# Designing a minibinder for the penicillinase repressor

The target is the penicillinase repressor from Bacillota: MSFAMRRLPDAELEVMNAAWDCAPPAARADIERMLQDKRPMAATTVLTLLTRLVEKNFLVFEKHGRTNYYTPVVTKHDYLAFQSKRFVDKLCGGDLGVFAAALCDSGLSRSDIAELRDLLEKGGL

The starting minibinder has this sequence: SASEYKLAYIRLLEGVIDLVDEGKDEEGLKLIEEYIEYFEKHPDPDAKKYAKFSIINYNLLKARMQ

Predicted starting complex, target first:
Amino acid sequence: MSFAMRRLPDAELEVMNAAWDCAPPAARADIERMLQDKRPMAATTVLTLLTRLVEKNFLVFEKHGRTNYYTPVVTKHDYLAFQSKRFVDKLCGGDLGVFAAALCDSGLSRSDIAELRDLLEKGGL
Amino acid sequence: SASEYKLAYIRLLEGVIDLVDEGKDEEGLKLIEEYIEYFEKHPDPDAKKYAKFSIINYNLLKARMQ
């Protein structure tokens, strides 16, 4: 079974980013701690956003004793690749000439192009 | 940190797609320019490749507008 990845609203993305920065499985308290320096949120808000991320299949939820743990199903690299593909699809619309012109105009070195190709290939582009 | 500038690049992509969907292509170009400056000024040298990726995004949008 595959699930369709979707764009996350800003608050959910911030919580998801905190989860990506934790060692999985991540306890809710560890995710909250990661958020404190960047976007502090009430504990109830964090729980609500985590529940939405589980519903959207970005995280899986597991309870051990009294503690809720979360493990990313979607990696940060997967999400970056998804957004990169959306951008190219939206802006190029299947027109390889437009994409090629943009690459030529960018002043990228051969090593830069190889890095970009590796990123897009890992994301399925 | 790497977490910060990678997240910023994700938000740039999302923001530009939203602006293009709303027909606000010029605002999209301005947003990309702001992020190119952010990535170029970032203390982590690896963030500079995201400036280069953002220049590609700029050129793609500009070509679409023509």
């Amino acid at each position: 079974m595959s699930f369709a990845m979707r764009r996350l609203p800003d608050a959910e993305l911030e919580v998801m980013n905190a989860a990506w920065d934790c060692a999985p499985p991540a306890a809710r308290a560890d995710i909250e701690r990661m958020l404190q320096d960047k976007r502090p949120m009430a504990a109830t808000t964090v729980l609500t956003l985590l529940t939405r991320l589980v519903e959207k299949n970005f995280l899986v939820f597991e309870k051990h004793g009294r503690t809720n743990y979360y493990t990313p199903v979607v990696t940060k690299h997967d999400y970056l690749a998804f957004q990169s593909k959306r951008f190219v699809d939206k802006l190029c619309g299947g027109d390889l000439g437009v994409f090629a012109a943009a690459l030529c105009d960018s002043g990228l070195s051969r090593s830069d192009i190889a890095e970009l190709r590796d990123l897009l290939e890992k994301g399925g582009l | 940190s790497a977490s910060e500038y990678k997240l910023a690049y994700i938000r740039l992509l999302e923001g530009v797609i939203d602006l293009v969907d709303e027909g606000k292509d010029e605002e999209g170009l301005k947003l990309i320019e702001e992020y190119i400056e952010y990535f170029e000024k970032h203390p982590d040298p690896d963030a500079k490749k995201y400036a280069k990726f953002s220049i590609i995004n700029y050129n793609l949008l500009k070509a679409r507008m023509q």

All structures and effects described here are computed predictions, and none has been confirmed by experiment.

## Polar and aromatic contacts along helices 1 and 3

The first design makes the change N59→Y in helix 3 of the binder, and computed binding goes up. N59 rests against target A102 and hydrogen-bonds to target S106, whereas the tyrosine lies against S106 without that bond. A broad ring may cover this surface better than a small amide does. Y59 is carried forward.

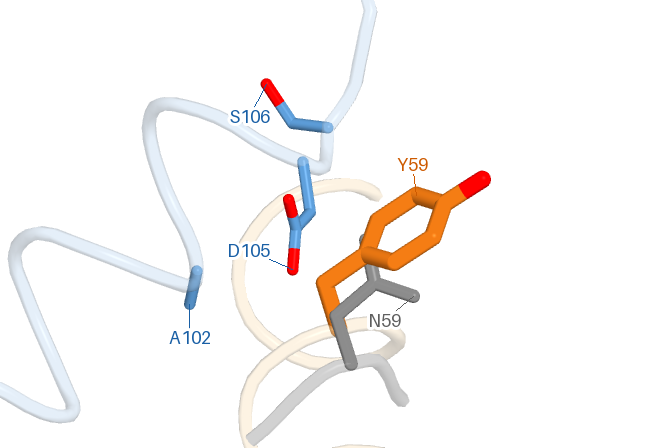
N59→Y beside target A102, D105 and S106, with the old side chain in gray, the new one in orange and target residues in blue. These views use one predicted model apiece and draw its polar contacts as dashes; the text goes by what most predictions agree on, which may be fewer bonds.

Pairing D18→L in helix 1 with N57→I in helix 3 is expected to reduce affinity relative to the best design so far. Binder D18 forms a salt bridge with target R7, while leucine finds no lasting partner. Position 57 touches target F87 as either residue. The lost charge pair is a plausible cause, but neighboring contacts also shift and the changes are not tested separately. Neither is kept.

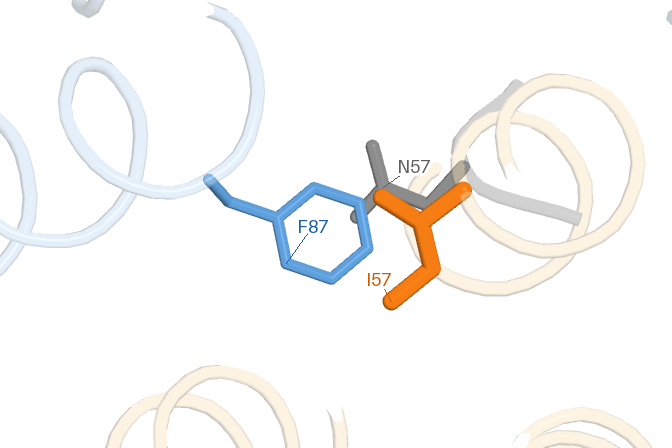
N57→I next to target F87.

The next design combines K6→Y and S in place of the helix 1 glutamate (E14→S) with F53→M in helix 3, and it is expected to enhance affinity. Binder K6 lies against target K76 and L80; the tyrosine stays on K76, hydrogen-bonds to its backbone and reaches target W20. Binder S14 keeps a hydrogen bond to target Q83 but loses the one to Y79, and M53 only grazes target L116, where F53 was seated. The aromatic contact with W20 is an attractive explanation, though the credit belongs to the set. All three changes are kept.

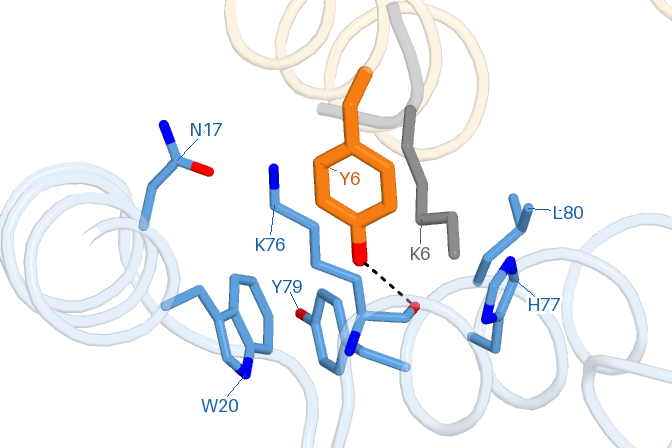
K6→Y among target W20, K76, Y79 and L80.

## Helix 1 against target W20, K76 and F87

With Y6→F and, near the end of helix 3, R64→Y, computed binding stays about level. Phenylalanine still meets target W20 and K76, and binder Y64 touches target L91 as the arginine does. The hydrogen bonds to the target backbone at K76 and K90 disappear, which suggests that they contribute little. The best design so far retains Y6 and R64.

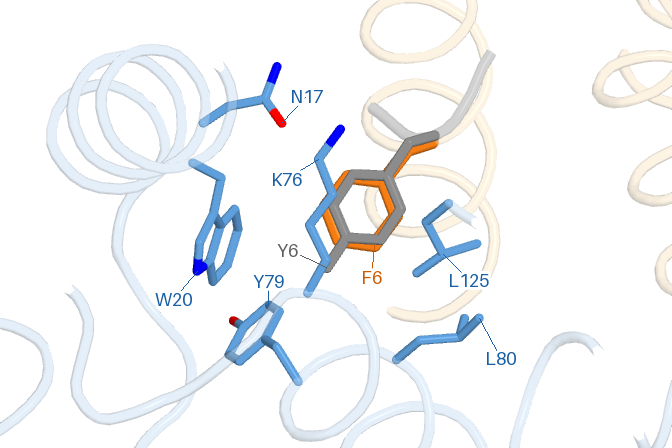
Y6→F with target W20, K76 and nearby residues.

L13→G, in the middle of binder helix 1, is expected to make little difference. The leucine sits against target Q83 and F87, while glycine hardly reaches F87. Removing a hydrophobic side chain and putting glycine in a helix usually carries a cost, so the local contacts do not explain this tolerance. The leucine stays.

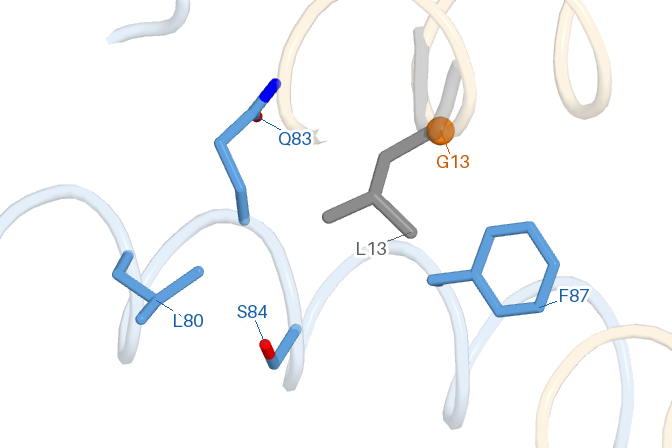
L13→G facing target L80, Q83, S84 and F87.

Making Y6→F, L13→K and R64→Y together is expected to hurt. Binder positions 6 and 64 behave as they do in the earlier neutral pair, which points to the lysine, at least in this combination. It leaves target Q83, touches S84 and F87, and hydrogen-bonds to the backbone of target L125. Since glycine is tolerated here, the likely problem is the cost of partly burying a charge beside F87. None of these changes is adopted.

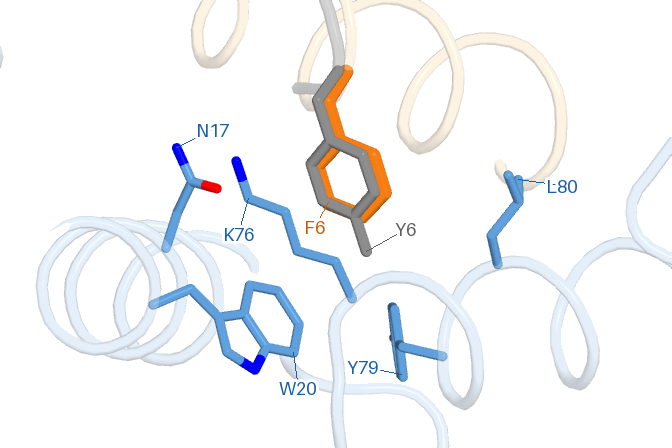
Y6→F near target N17, W20, K76, Y79 and L80.

When Y6→K, L13→I and D18→T are combined, computed binding goes down sharply. Binder K6 gives up target W20 and the backbone bond to K76, and T18 loses the salt bridge to target R7. Binder I13 preserves the contacts with target Q83 and F87, although β-branched residues such as isoleucine and threonine suit helices less well than leucine. Several costs may add up here, and the set is dropped.

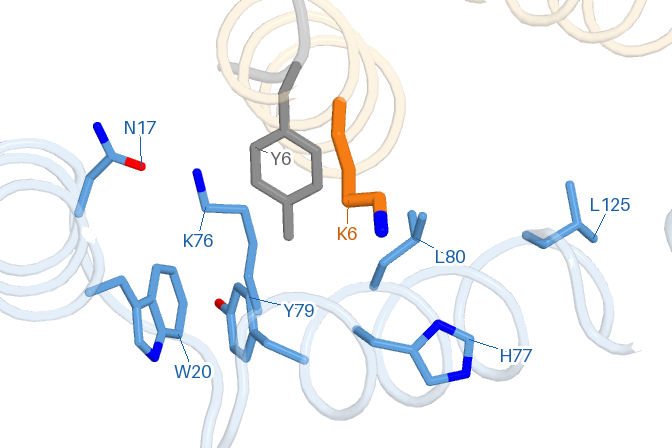
Y6→K surrounded by target W20, K76, H77 and L80.

## Around target S106, D112 and L80

The helix 3 change I55→Q is expected to leave affinity much as it is. Isoleucine touches target S106, whereas glutamine makes no persistent contact, so this bit of packing appears to matter little. I55 remains in the best design so far.

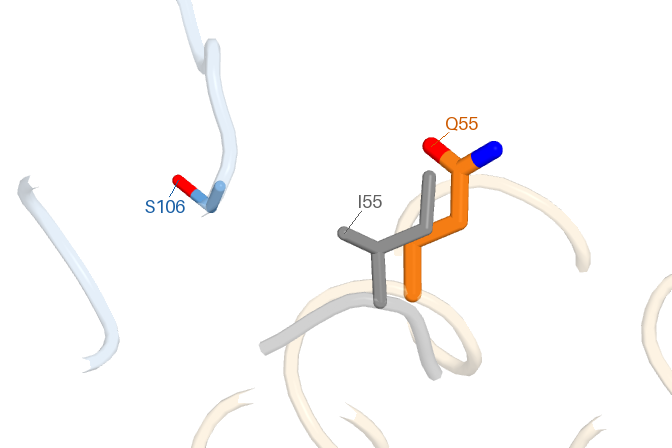
I55→Q beside target S106.

A design carrying L13→G, N57→F and Y59→H is expected to reduce affinity. Glycine again only brushes target F87. Binder F57 lies against that same ring, and binder L60 loses its contact with it. H59 keeps the contacts that Y59 now makes with target A102, D105 and S106, and adds a hydrogen bond to the D105 backbone. Glycine alone is neutral, so suspicion falls on the helix 3 changes or on the combination; perhaps the bulkier residue 57 displaces L60. All three are set aside.

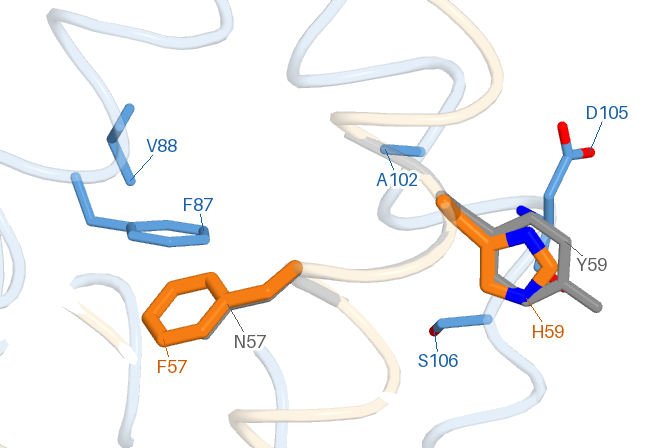
Y59→H and N57→F with target F87, V88, A102, D105 and S106.

With L7→M and Y9→E in helix 1 and K52→R in helix 3, computed binding goes down. Binder M7 still touches target L13 and N17, and E9 still touches target L80. R52 keeps the salt bridges to target D112 and E115 and extends to L116. Elsewhere, however, binder Y6 loses target W20 and its backbone bond to K76, and binder S3 loses its hydrogen bond to target D21. This disturbance, or a carboxylate next to the nonpolar L80, could account for the result. The changes are not carried forward.

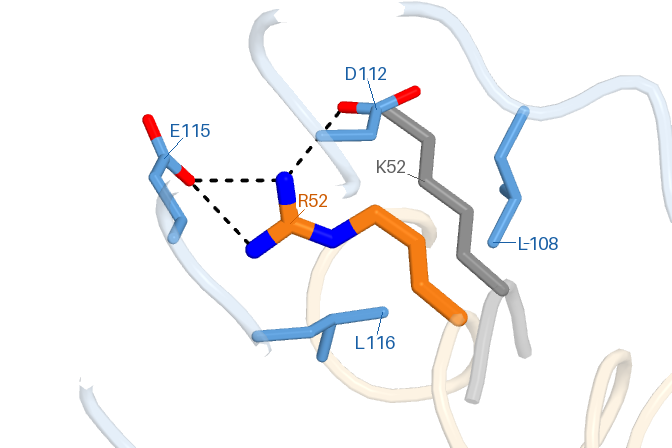
K52→R among target L108, D112, E115 and L116.

On its own, Y9→I is expected neither to help nor to hurt. Both side chains rest on target L80, so a nonpolar contact seems sufficient here, with or without a ring. The binder keeps Y9.

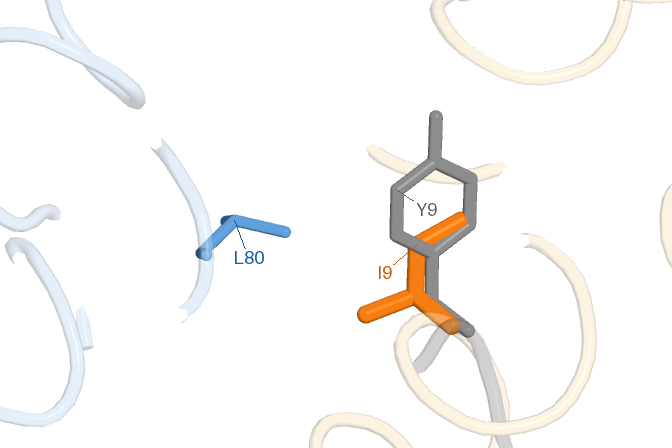
Y9→I next to target L80.

## The hydrophobic surface from target F87 to L116

L13→M leaves computed binding essentially unchanged. Methionine keeps the leucine's contacts with target Q83 and F87 and adds S84. Taken with the glycine result, this suggests that binder position 13 accepts uncharged residues of very different sizes without rewarding extra contact. Leucine is retained.

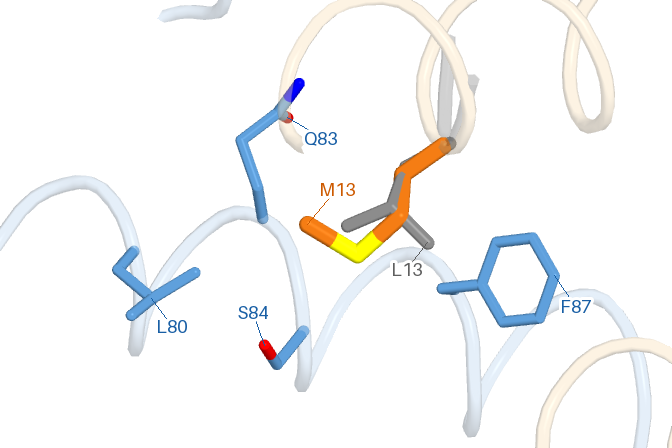
L13→M opposite target L80, Q83, S84 and F87.

Combining Y6→F with L60→I in helix 3 is expected to have no clear effect on affinity. Binder F6 again holds target W20 and K76 without the backbone bond. I60 loses target C92 but stays among F87, L91, F99 and A102, so this hydrophobic pocket appears to take either isomer. The best design so far is unchanged.

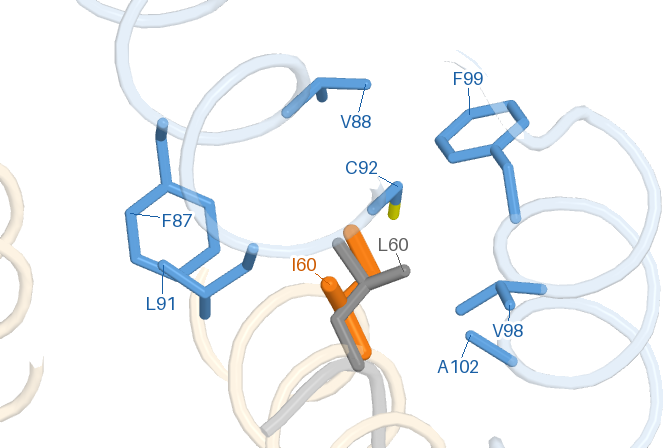
L60→I amid target F87, L91, C92, F99 and A102.

The pair S14→D and I56→F is expected to enhance affinity. In helix 1, aspartate keeps the serine's hydrogen bond to target Q83 and adds salt bridges to target R7 and R86. In helix 3, I56 touches target L103 and L108, while phenylalanine also reaches F99, A102, S106 and L116. Binder L60 gains target V88 and V98 as well. An acid between arginines and a larger ring on a nonpolar surface both make chemical sense, but their shares cannot be separated. Both changes are kept.

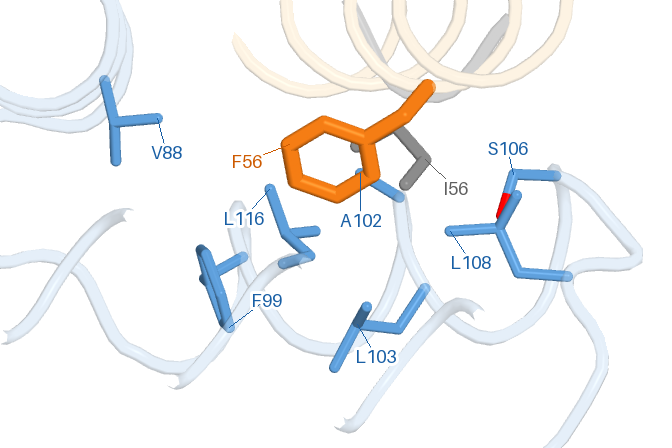
I56→F with target F99, A102, L103, S106, L108 and L116.

After L7→T and L60→D, computed binding goes down. Binder T7 maintains the contacts with target L13 and N17. D60 still touches target F87 and L91 but loses V88, V98, F99 and A102. A short, charged side chain in a hydrophobic pocket is the likelier cause, although the threonine may contribute. Both leucines stay.

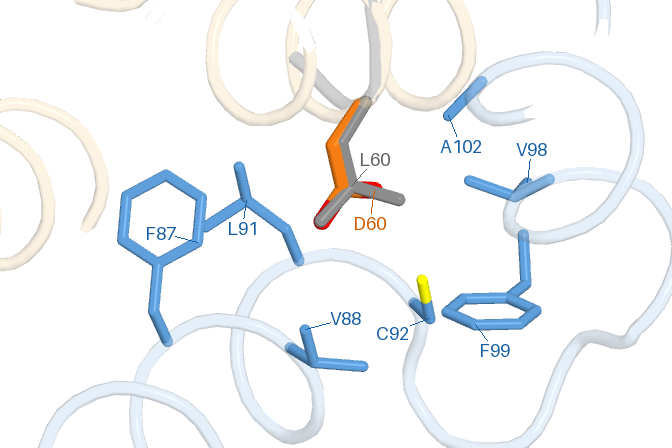
L60→D among target F87, V88, L91, V98, F99 and A102.

Enlarging two helix 3 residues, F56→W and A63→L, is expected to hurt. Tryptophan retains all the phenylalanine's partners and adds target V88. Binder position 63 moves from target V98 to A101 and A102, and binder R64 loses its hydrogen bond to the backbone of target L91. The contacts offer no clear explanation, though the added bulk may shift the helix. Neither change is kept.

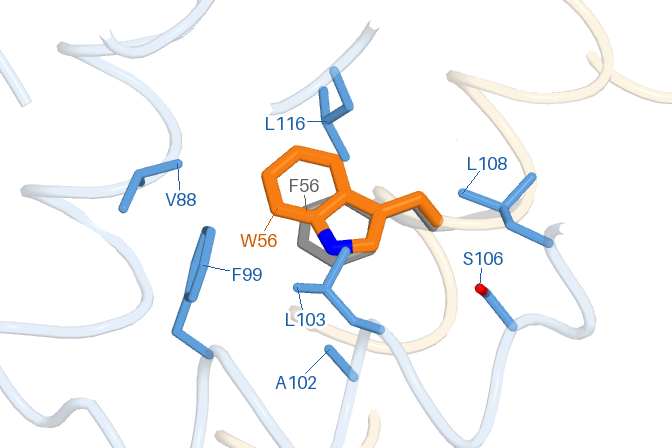
F56→W against target V88, F99, L103, L108 and L116.

## The whole interface

The best design overall carries K6→Y, E14→D (by way of serine), F53→M, I56→F and N59→Y, and its computed binding is far above that of the start.

Its sequence is: SASEYYLAYIRLLDGVIDLVDEGKDEEGLKLIEEYIEYFEKHPDPDAKKYAKMSIFNYYLLKARMQ

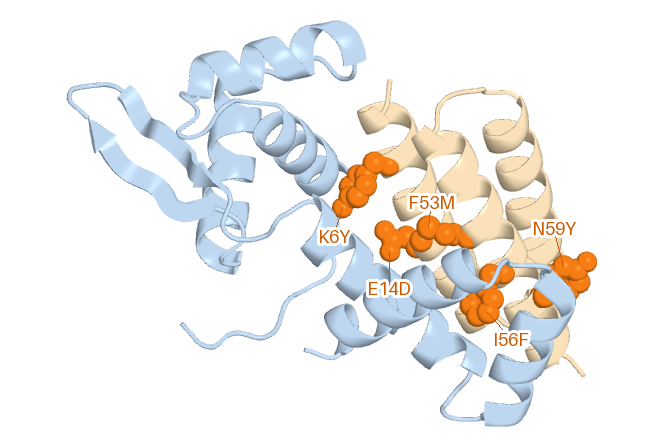
The final complex, with the target in pale blue, the binder in pale orange and side chains that differ from the start as orange spheres.

On binder helix 3, the predictions favor hydrophobic side chains fitted to the target surface around F87, F99, A102 and L103: phenylalanine at 56, leucine or isoleucine at 60, and tyrosine at 59 beside target S106. Of the changes kept, only Y59 is shown to help the predicted binding on its own.

On helix 1, they favor an aromatic ring at 6 against target W20 and K76, and aspartate at 14 between target R7 and R86. Keeping binder D18 is prudent, since both designs that replace it fare worse, although each has other changes and D18 makes no steady contact in the final complex. Binder positions 9, 13, 55 and 64 allow some variation.

The predictions argue against lysine at 13 and, less certainly because the changes come in groups, against acids at 9 or 60, large hydrophobic residues at 57, and further bulk at 56 and 63 together. They favor matching the size and polarity of each side chain to its patch of the target over simply adding contacts.